The starting design is a 114-residue nanobody directed at ClpS, the ATP-dependent Clp protease adapter protein, from Paracoccaceae.

Target sequence: MSEKVVLLPKTATRSAPARPALHRVLLVNDDFTPRDFVVTVLGAVFRMGPERARGVMLTAHRRGCCVVAVFTREVAETKAGQATAMGTRAGYPLRFTTEPEC

Starting nanobody: QVQLVETGGGLVQPGGSLRLSCTASGFTISSDISTWYRQAPGKQRELVAVINSEDGSTNYTDSVRGRFTISRDNTKNMVYLQMNSLKPEDTAVYYCNVVGVPSWGQGTQVTVSS

Structure prediction before any mutation:
Amino acid sequence: MSEKVVLLPKTATRSAPARPALHRVLLVNDDFTPRDFVVTVLGAVFRMGPERARGVMLTAHRRGCCVVAVFTREVAETKAGQATAMGTRAGYPLRFTTEPEC
Amino acid sequence: QVQLVETGGGLVQPGGSLRLSCTASGFTISSDISTWYRQAPGKQRELVAVINSEDGSTNYTDSVRGRFTISRDNTKNMVYLQMNSLKPEDTAVYYCNVVGVPSWGQGTQVTVSS
């Protein structure tokens, strides 16, 4: 068993970078967070204008959730966390999640 | 040791102005989202104003838009809320927060009364 093929280059200081797999950020519908609060969060974190924000909220209400934006995984997770924390600090169940774009 | 200290509250007549300050220590505000919240007695805490450190963009709830201005001074590690055309409905304790920081300051009382 001592004769193993070395499968990794010894000079690779970086793994091949993760392919930029995109992740979508979703707003999860809830019936408790005020609409103006959600619009403000969508504008602040995702730069979403109020008319588009209302459309996102209508879609989330109709379907249970709505895609808000698409980023690389790390950015999507950071922005979803920021937006969710803004609601948590005010005592609301506001939630943004991420998932692979495929 | 992470702290947020709000100052600048007080008693003011309707139509008056106040400027709130938030001083951060133990961390740097330039790397995250800064917010002002407010809470009136017996009410839920509500979001008032937001400034995003990435692009300096600002966002406000409808009830304060056009009257309040959030700003930031990174050299002083401070966040401000300029409040103009104050109304009795603005009476609350005002809190600043930074999204990456889970603690709250004591807040500063704003009272708008004739």

Every structure and binding effect described here is predicted by computation, not measured. Numbering runs sequentially along each chain rather than following an antibody scheme.

The nanobody lies against a largely helical face of the target. Its framework residues Tyr37, Arg45 and Leu47 cover a patch formed by the target's Phe37, Thr40, Met86 and Ala90. CDR1 meets the target's Gln82 and Met86, CDR2 lies over Gly43 and Ala44 and reaches Arg47 and Lys79, and CDR3 runs alongside Arg89. Each step changes the binder, beginning from the current lead, which at first is this design.

## Step 1: N52K

Asn52, in CDR2, hydrogen-bonds to the backbone of the target's Ala44. It seems from the prediction that the N52K variant binds much less strongly than the current lead. The nanobody adopts a different pose, with Lys52 against the target's Gly91. A long, positive side chain is probably unwelcome near the target's Arg47 and Lys79.

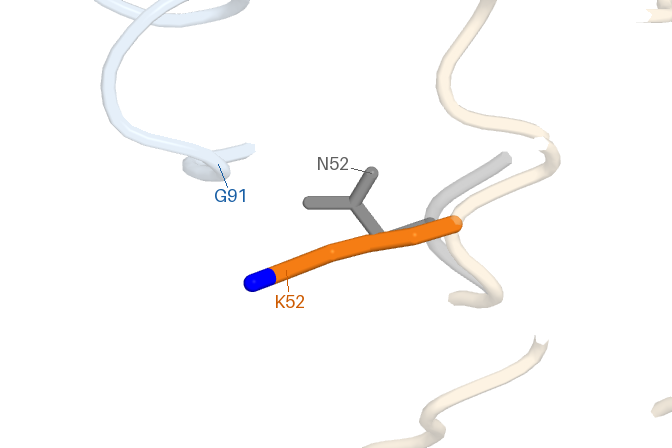
N52K near the target's Gly91, with the old binder laid onto the new pose, the old side chain gray, the new one orange and target residues blue. Here and below, any dashes link polar atoms that lie close in one sampled model; only those that persist from model to model count as bonds in the text.

## Step 2: V50F, E54W and N59Q

In CDR2, Val50 touches the target's Ala44 and Met86, Glu54 forms a salt bridge with Lys79, and Asn59 rests on Gly43 and Ala44. For the triple mutant, predicted binding is greatly diminished. No reliable pose emerges. All three replacements are larger, so crowding is plausible, but their effects cannot be separated.

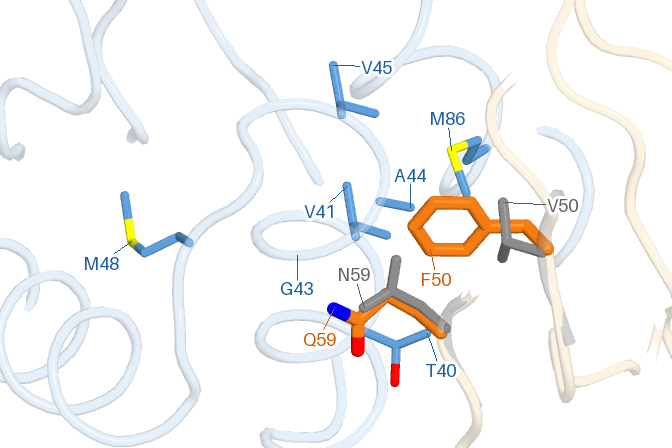
V50F and N59Q laid onto the earlier pose, near the target's Gly43, Ala44 and Met86.

## Step 3: I33A and D55H

Ile33, in CDR1, lies against the target's Gln82 and Met86, while Asp55, in CDR2, pairs with Arg47. In comparison to the current lead, the binder carrying I33A and D55H shows a large loss of predicted affinity. Its placement is uncertain. Alanine offers less hydrophobic surface and histidine lacks the negative charge, and either could be responsible.

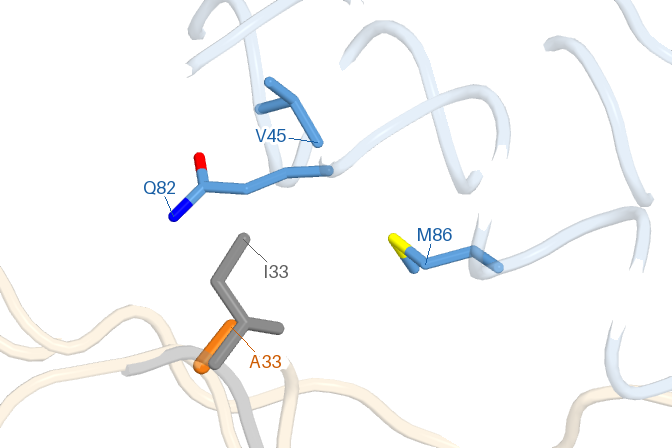
I33A laid onto the earlier pose, beside the target's Val45, Gln82 and Met86.

## Step 4: D32S

Asp32, in CDR1, hydrogen-bonds to the target's Gln82. The D32S variant is predicted to bind less strongly than the current lead. Ser32 makes no lasting contact, perhaps because it is too short. The hydrogen bonds from the binder's Asn97 and Val101 backbone to the target's Arg89 also vanish, suggesting that Asp32 helps seat the wider interface.

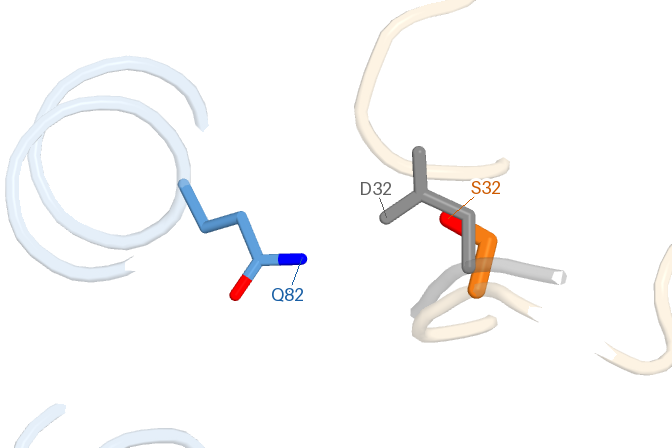
D32S beside the target's Gln82.

## Step 5: I33H and P102Y

Ile33 contacts the target's Gln82 and Met86, and Pro102, in CDR3, only grazes Arg89. With I33H and P102Y, modelled binding is sharply diminished. His33 keeps those contacts and hydrogen-bonds to Gln82, and Tyr102 leans on Arg89, while the binder's Asn97 loses its hydrogen bond to that arginine. The contacts do not readily explain so large a drop, though partly burying a polar histidine may carry a cost.

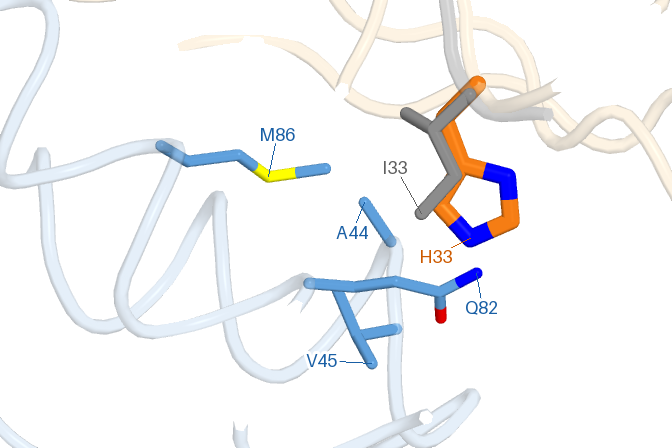
I33H among the target's Ala44, Val45, Gln82 and Met86.

## Step 6: N59G

The binder's Asn59 sits over the target's Gly43 and Ala44. Compared with the current lead, the binder carrying N59G shows a large loss of computed affinity. It has no dependable pose. Glycine removes the side chain and makes the backbone more flexible, so Asn59 probably supplies a close fit to the helix, support for CDR2, or both.

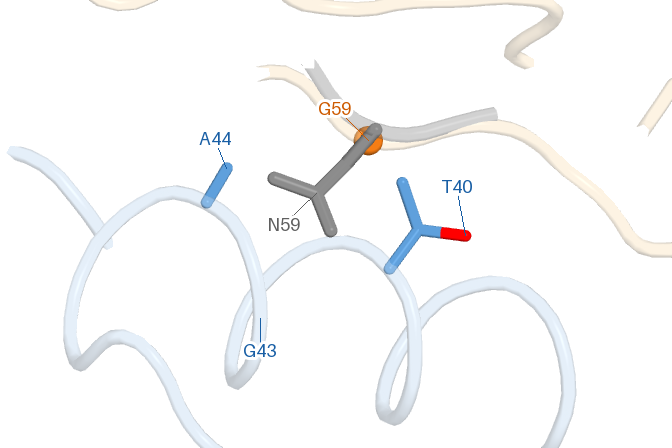
N59G near the target's Thr40, Gly43 and Ala44.

## Step 7: I33F and V101I

Ile33 touches the target's Gln82 and Met86, and the backbone of Val101, in CDR3, hydrogen-bonds to Arg89. It seems from the prediction that this variant binds more strongly, and it becomes the current lead.

Phe33 keeps the old contacts and extends to the target's Ala44 and Val45, while Ile101 retains the backbone bond. CDR2 changes partners too: Ser57 gains a hydrogen bond to the target's Arg47, and Asn59 one to the backbone of Thr40. Meanwhile Val50 leaves Met86, Asn52 loses its bond to Ala44, and Glu54 parts from Lys79. The aromatic ring plausibly fills the space between the target's helices better, although neither change is tested alone.

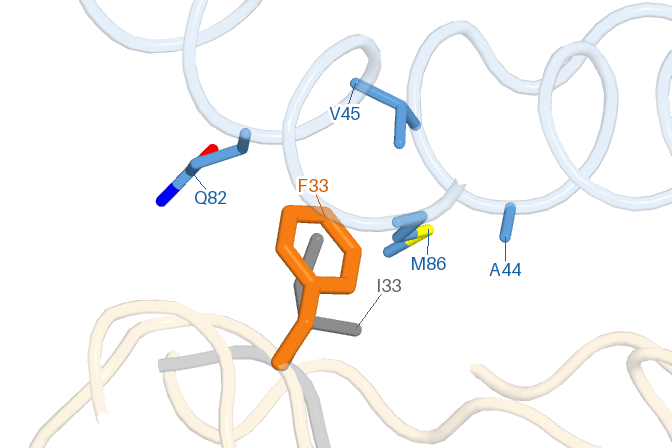
I33F among the target's Ala44, Val45, Gln82 and Met86.

## Step 8: N52D

In the current lead, Asn52 has no persistent partner on the target. For mutant N52D, predicted binding is enhanced, and the change is carried forward. Asp52 forms a salt bridge with the target's Arg47, joining the binder's Asp55 and Ser57 around it. Aspartate has nearly the shape of asparagine, so the gain probably comes from adding a complementary charge without adding bulk.

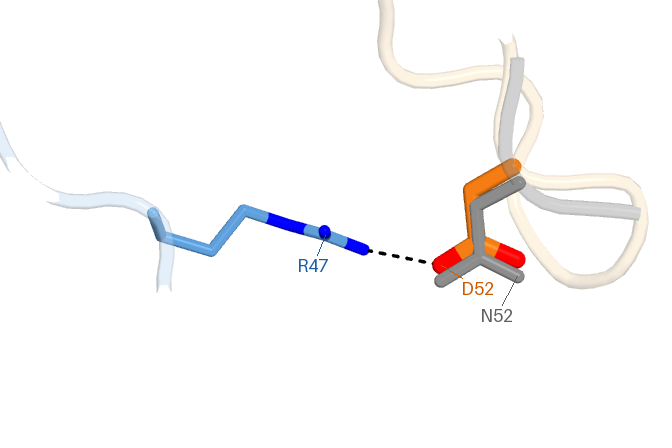
N52D beside the target's Arg47.

## Step 9: D55K, S57N and N59S

Asp55 and Ser57 both engage the target's Arg47, while Asn59 bonds to the Thr40 backbone and covers Gly43 and Ala44. Relative to the current lead, the triple variant shows a large loss of predicted affinity.

Lys55 finds no regular partner, Asn57 bonds to the target's Ala44 backbone instead, and Ser59 preserves the contacts of Asn59. The binder's Tyr60 and Asp62 gain contacts with the target's Thr40 and Asp36, respectively, but Asp52 loses its salt bridge to Arg47, as does Asp62 to Arg54. Dismantling the network around Arg47 is a likely cause, though no single change can be blamed.

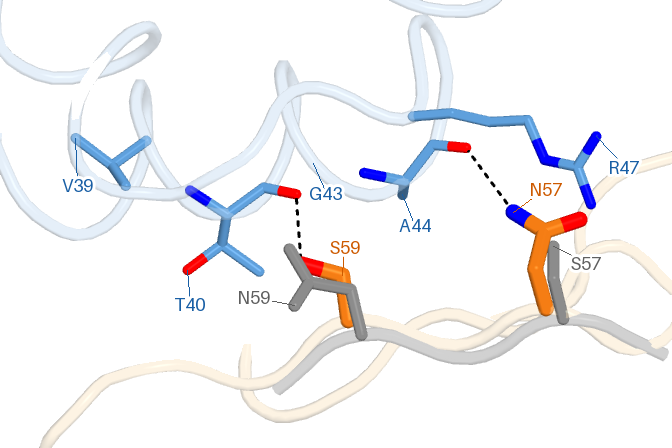
N59S and S57N near the target's Thr40, Gly43, Ala44 and Arg47.

## Step 10: P102D

Pro102 makes only glancing contact with the target's Arg89. The P102D variant is expected to bind about as strongly as the current lead, which stays in place. Asp102 does form a salt bridge with Arg89. Such a pair may earn little if it is exposed to water, which already satisfies both charges.

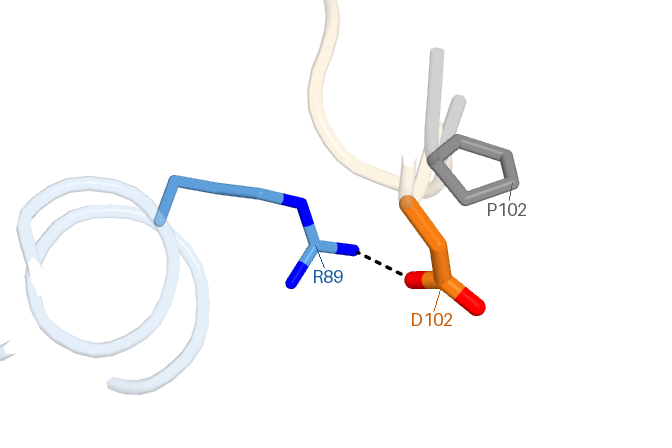
P102D beside the target's Arg89.

## Step 11: D52Q and N97D

Asp52 pairs with the target's Arg47, and Asn97, in CDR3, now just brushes Arg89. With D52Q and N97D, computed binding is greatly diminished. Asp97 forms a salt bridge with Arg89, but Gln52 scarcely reaches Ala44 and Arg47. The binder's Ser57 and Asn59 lose their hydrogen bonds, and its Val99 leaves the target's Gln82. Loosening CDR2 may outweigh the new charge pair, or Asp97 may itself be unfavorable.

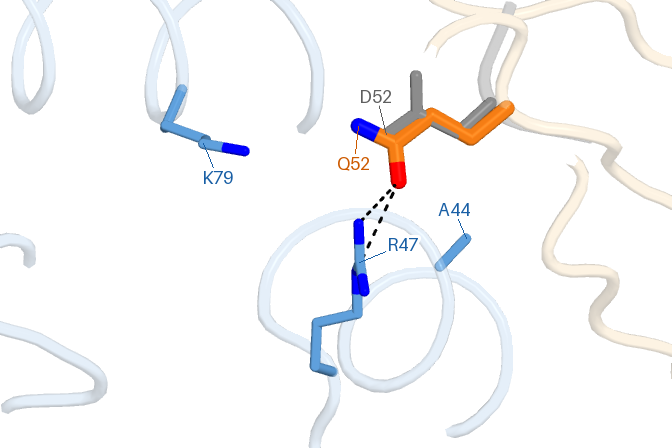
D52Q near the target's Ala44, Arg47 and Lys79.

## Step 12: S57A

The binder's Ser57 hydrogen-bonds to the target's Arg47. In comparison to the current lead, the binder carrying S57A shows essentially no change in predicted affinity, and the change is not kept. Ala57 still rests against Arg47. The hydroxyl appears dispensable, perhaps because the neighboring aspartates already hold the arginine.

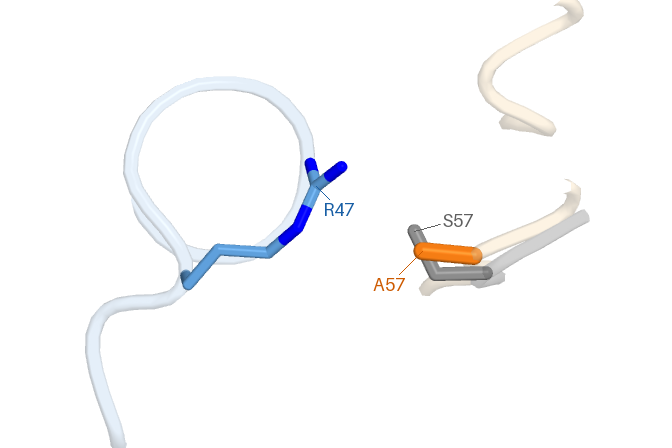
S57A beside the target's Arg47.

## Step 13: P102R

Pro102 lies at the fringe of the target's Arg89. It seems from the prediction that the P102R variant binds about as strongly as the current lead, so proline stays. Arg102 puts a positive charge close to Arg89 at no evident cost. Since opposite charges give similar outcomes here, this position probably has little electrostatic influence alone.

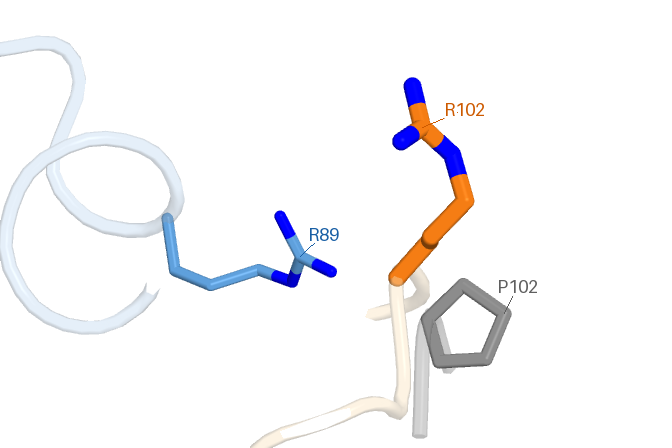
P102R beside the target's Arg89.

## Step 14: D52I and D55G

The binder's Asp52 and Asp55 each form a salt bridge with the target's Arg47. For the double mutant, predicted binding is severely diminished. No trustworthy pose is found. Neither replacement can pair with arginine, which supports a central role for this acidic cluster, although a change in loop shape could also contribute.

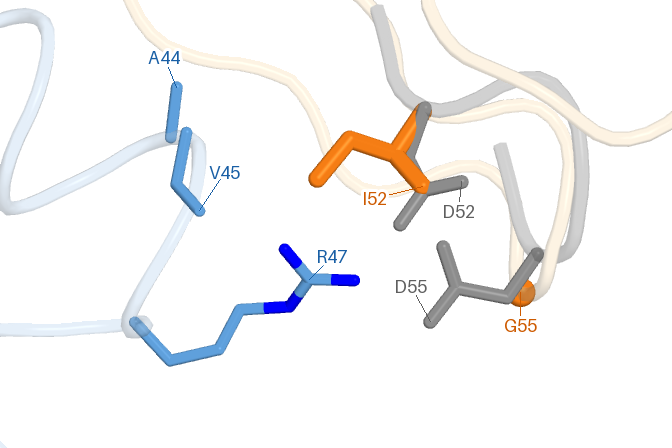
D52I and D55G laid onto the earlier pose, near the target's Ala44, Val45 and Arg47.

## Step 15: E54D, G56N and P102D

Glu54 and Gly56, in CDR2, have no sustained contact with the target, and Pro102 only skims Arg89. Compared with the current lead, the binder carrying these changes shows a gain in predicted affinity, and all three are carried forward.

Asp102 pairs with the target's Arg89, and the binder's Asn97 settles against that arginine, while Asp54 and Asn56 remain off the target. P102D alone is neutral in step 10, so the contacts do not fully explain the gain. The CDR2 changes may steady their loop or act together with Asp102.

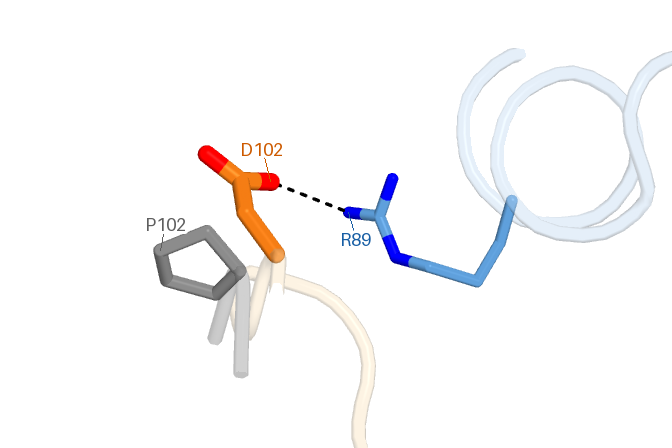
P102D and the target's Arg89.

## Step 16: D32E, N59W and D102E

Asp32 bonds to the target's Gln82, Asn59 fits against Thr40, Gly43 and Ala44, and Asp102 pairs with Arg89. The triple variant is predicted to bind far less strongly than the current lead. Its pose is unresolved. Both glutamates preserve charge, so the bulky tryptophan against the helix is a natural suspect, but the longer acids may also fit poorly.

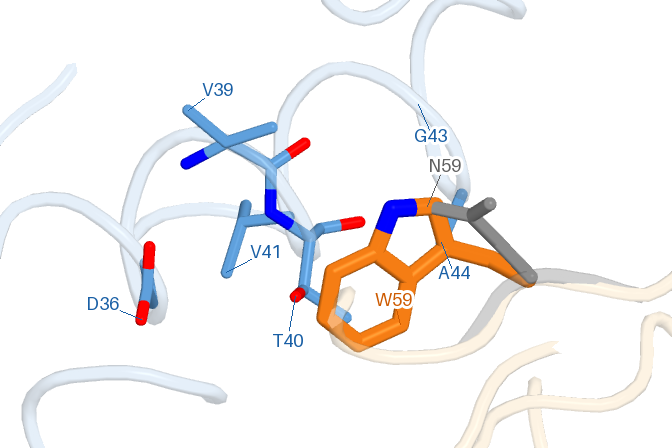
N59W laid onto the earlier pose, near the target's Thr40, Gly43 and Ala44.

## Step 17: D32Y, D52F and D55N

Asp32 engages the target's Gln82, while Asp52 and Asp55 hold Arg47. With all three replaced, modelled binding is strongly diminished. The binder cannot be placed with confidence. Lost charge around Arg47 and aromatic bulk at small polar sites are both plausible causes.

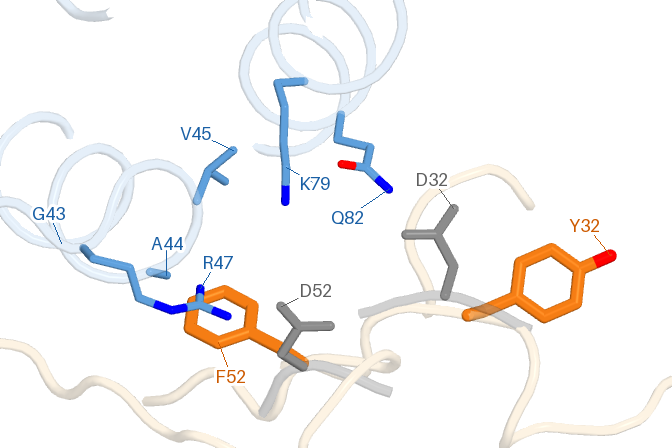
D52F and D32Y laid onto the earlier pose, near the target's Ala44, Arg47, Lys79 and Gln82.

## Step 18: N97Y

The binder's Asn97 lies against the target's Arg89. In comparison to the current lead, the binder carrying N97Y shows a large loss of predicted affinity. Tyr97 still touches Arg89, and new contacts appear from the binder's Asn59 to the target's Thr40, and from its Thr61 and Asp62 to Asp36. These do not explain the loss, but may mean that the larger ring shifts the nanobody into a poorer fit.

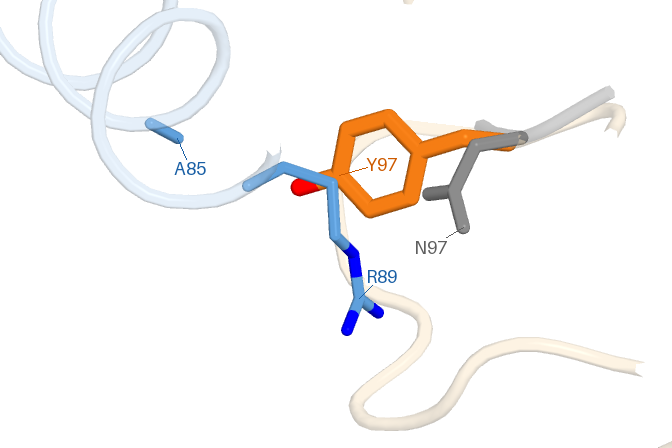
N97Y near the target's Ala85 and Arg89.

## The resulting design

The best design is the lead from step 15, carrying I33F, N52D, E54D, G56N, V101I and P102D. It is predicted to bind much more strongly than the starting nanobody, with a confidently modelled interface.

Final sequence: QVQLVETGGGLVQPGGSLRLSCTASGFTISSDFSTWYRQAPGKQRELVAVIDSDDNSTNYTDSVRGRFTISRDNTKNMVYLQMNSLKPEDTAVYYCNVVGIDSWGQGTQVTVSS

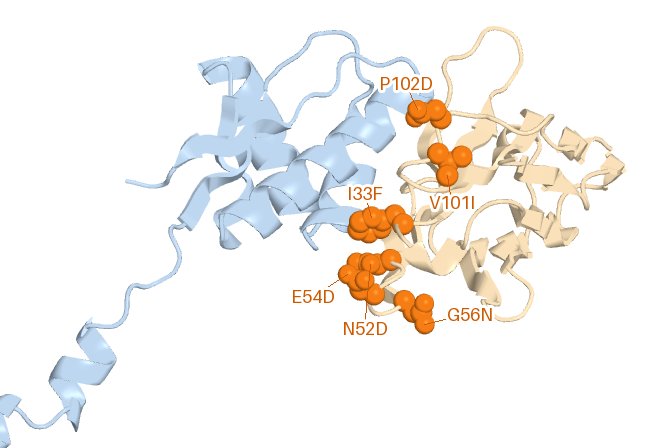
The whole final complex, with the target pale blue, the binder pale orange and side chains that differ from the start as orange spheres.

## What this target wants

The predictions favor a hydrophobic center with well-placed acidic residues around it. The binder's Tyr37, Arg45 and Leu47 cover the patch around the target's Phe37 and Ala90, though no step tests them. At binder position 33, the favored design has phenylalanine spanning the target's Ala44, Val45, Gln82 and Met86. Variants with alanine or histidine there fare poorly, always alongside another change.

The clearest charge preference is for aspartate at binder position 52, facing the target's Arg47, with Asp55 beside it. Position 57 accepts serine or alanine. The predictions also favor keeping Asp32 for the target's Gln82, Asn59 against the helix bearing Thr40 to Ala44, and the compact Asn97 beside Arg89. Position 102 tolerates proline or either charge, and its salt bridge alone brings no clear predicted gain.

The changes to avoid, by these predictions, are positive charge or lost acidity near the target's Arg47, serine at binder position 32, glycine at 59, tyrosine at 97, and combinations that add bulk to the contact face of CDR2. An added contact is no guarantee of stronger predicted binding, so each change is best judged by what happens across the whole interface.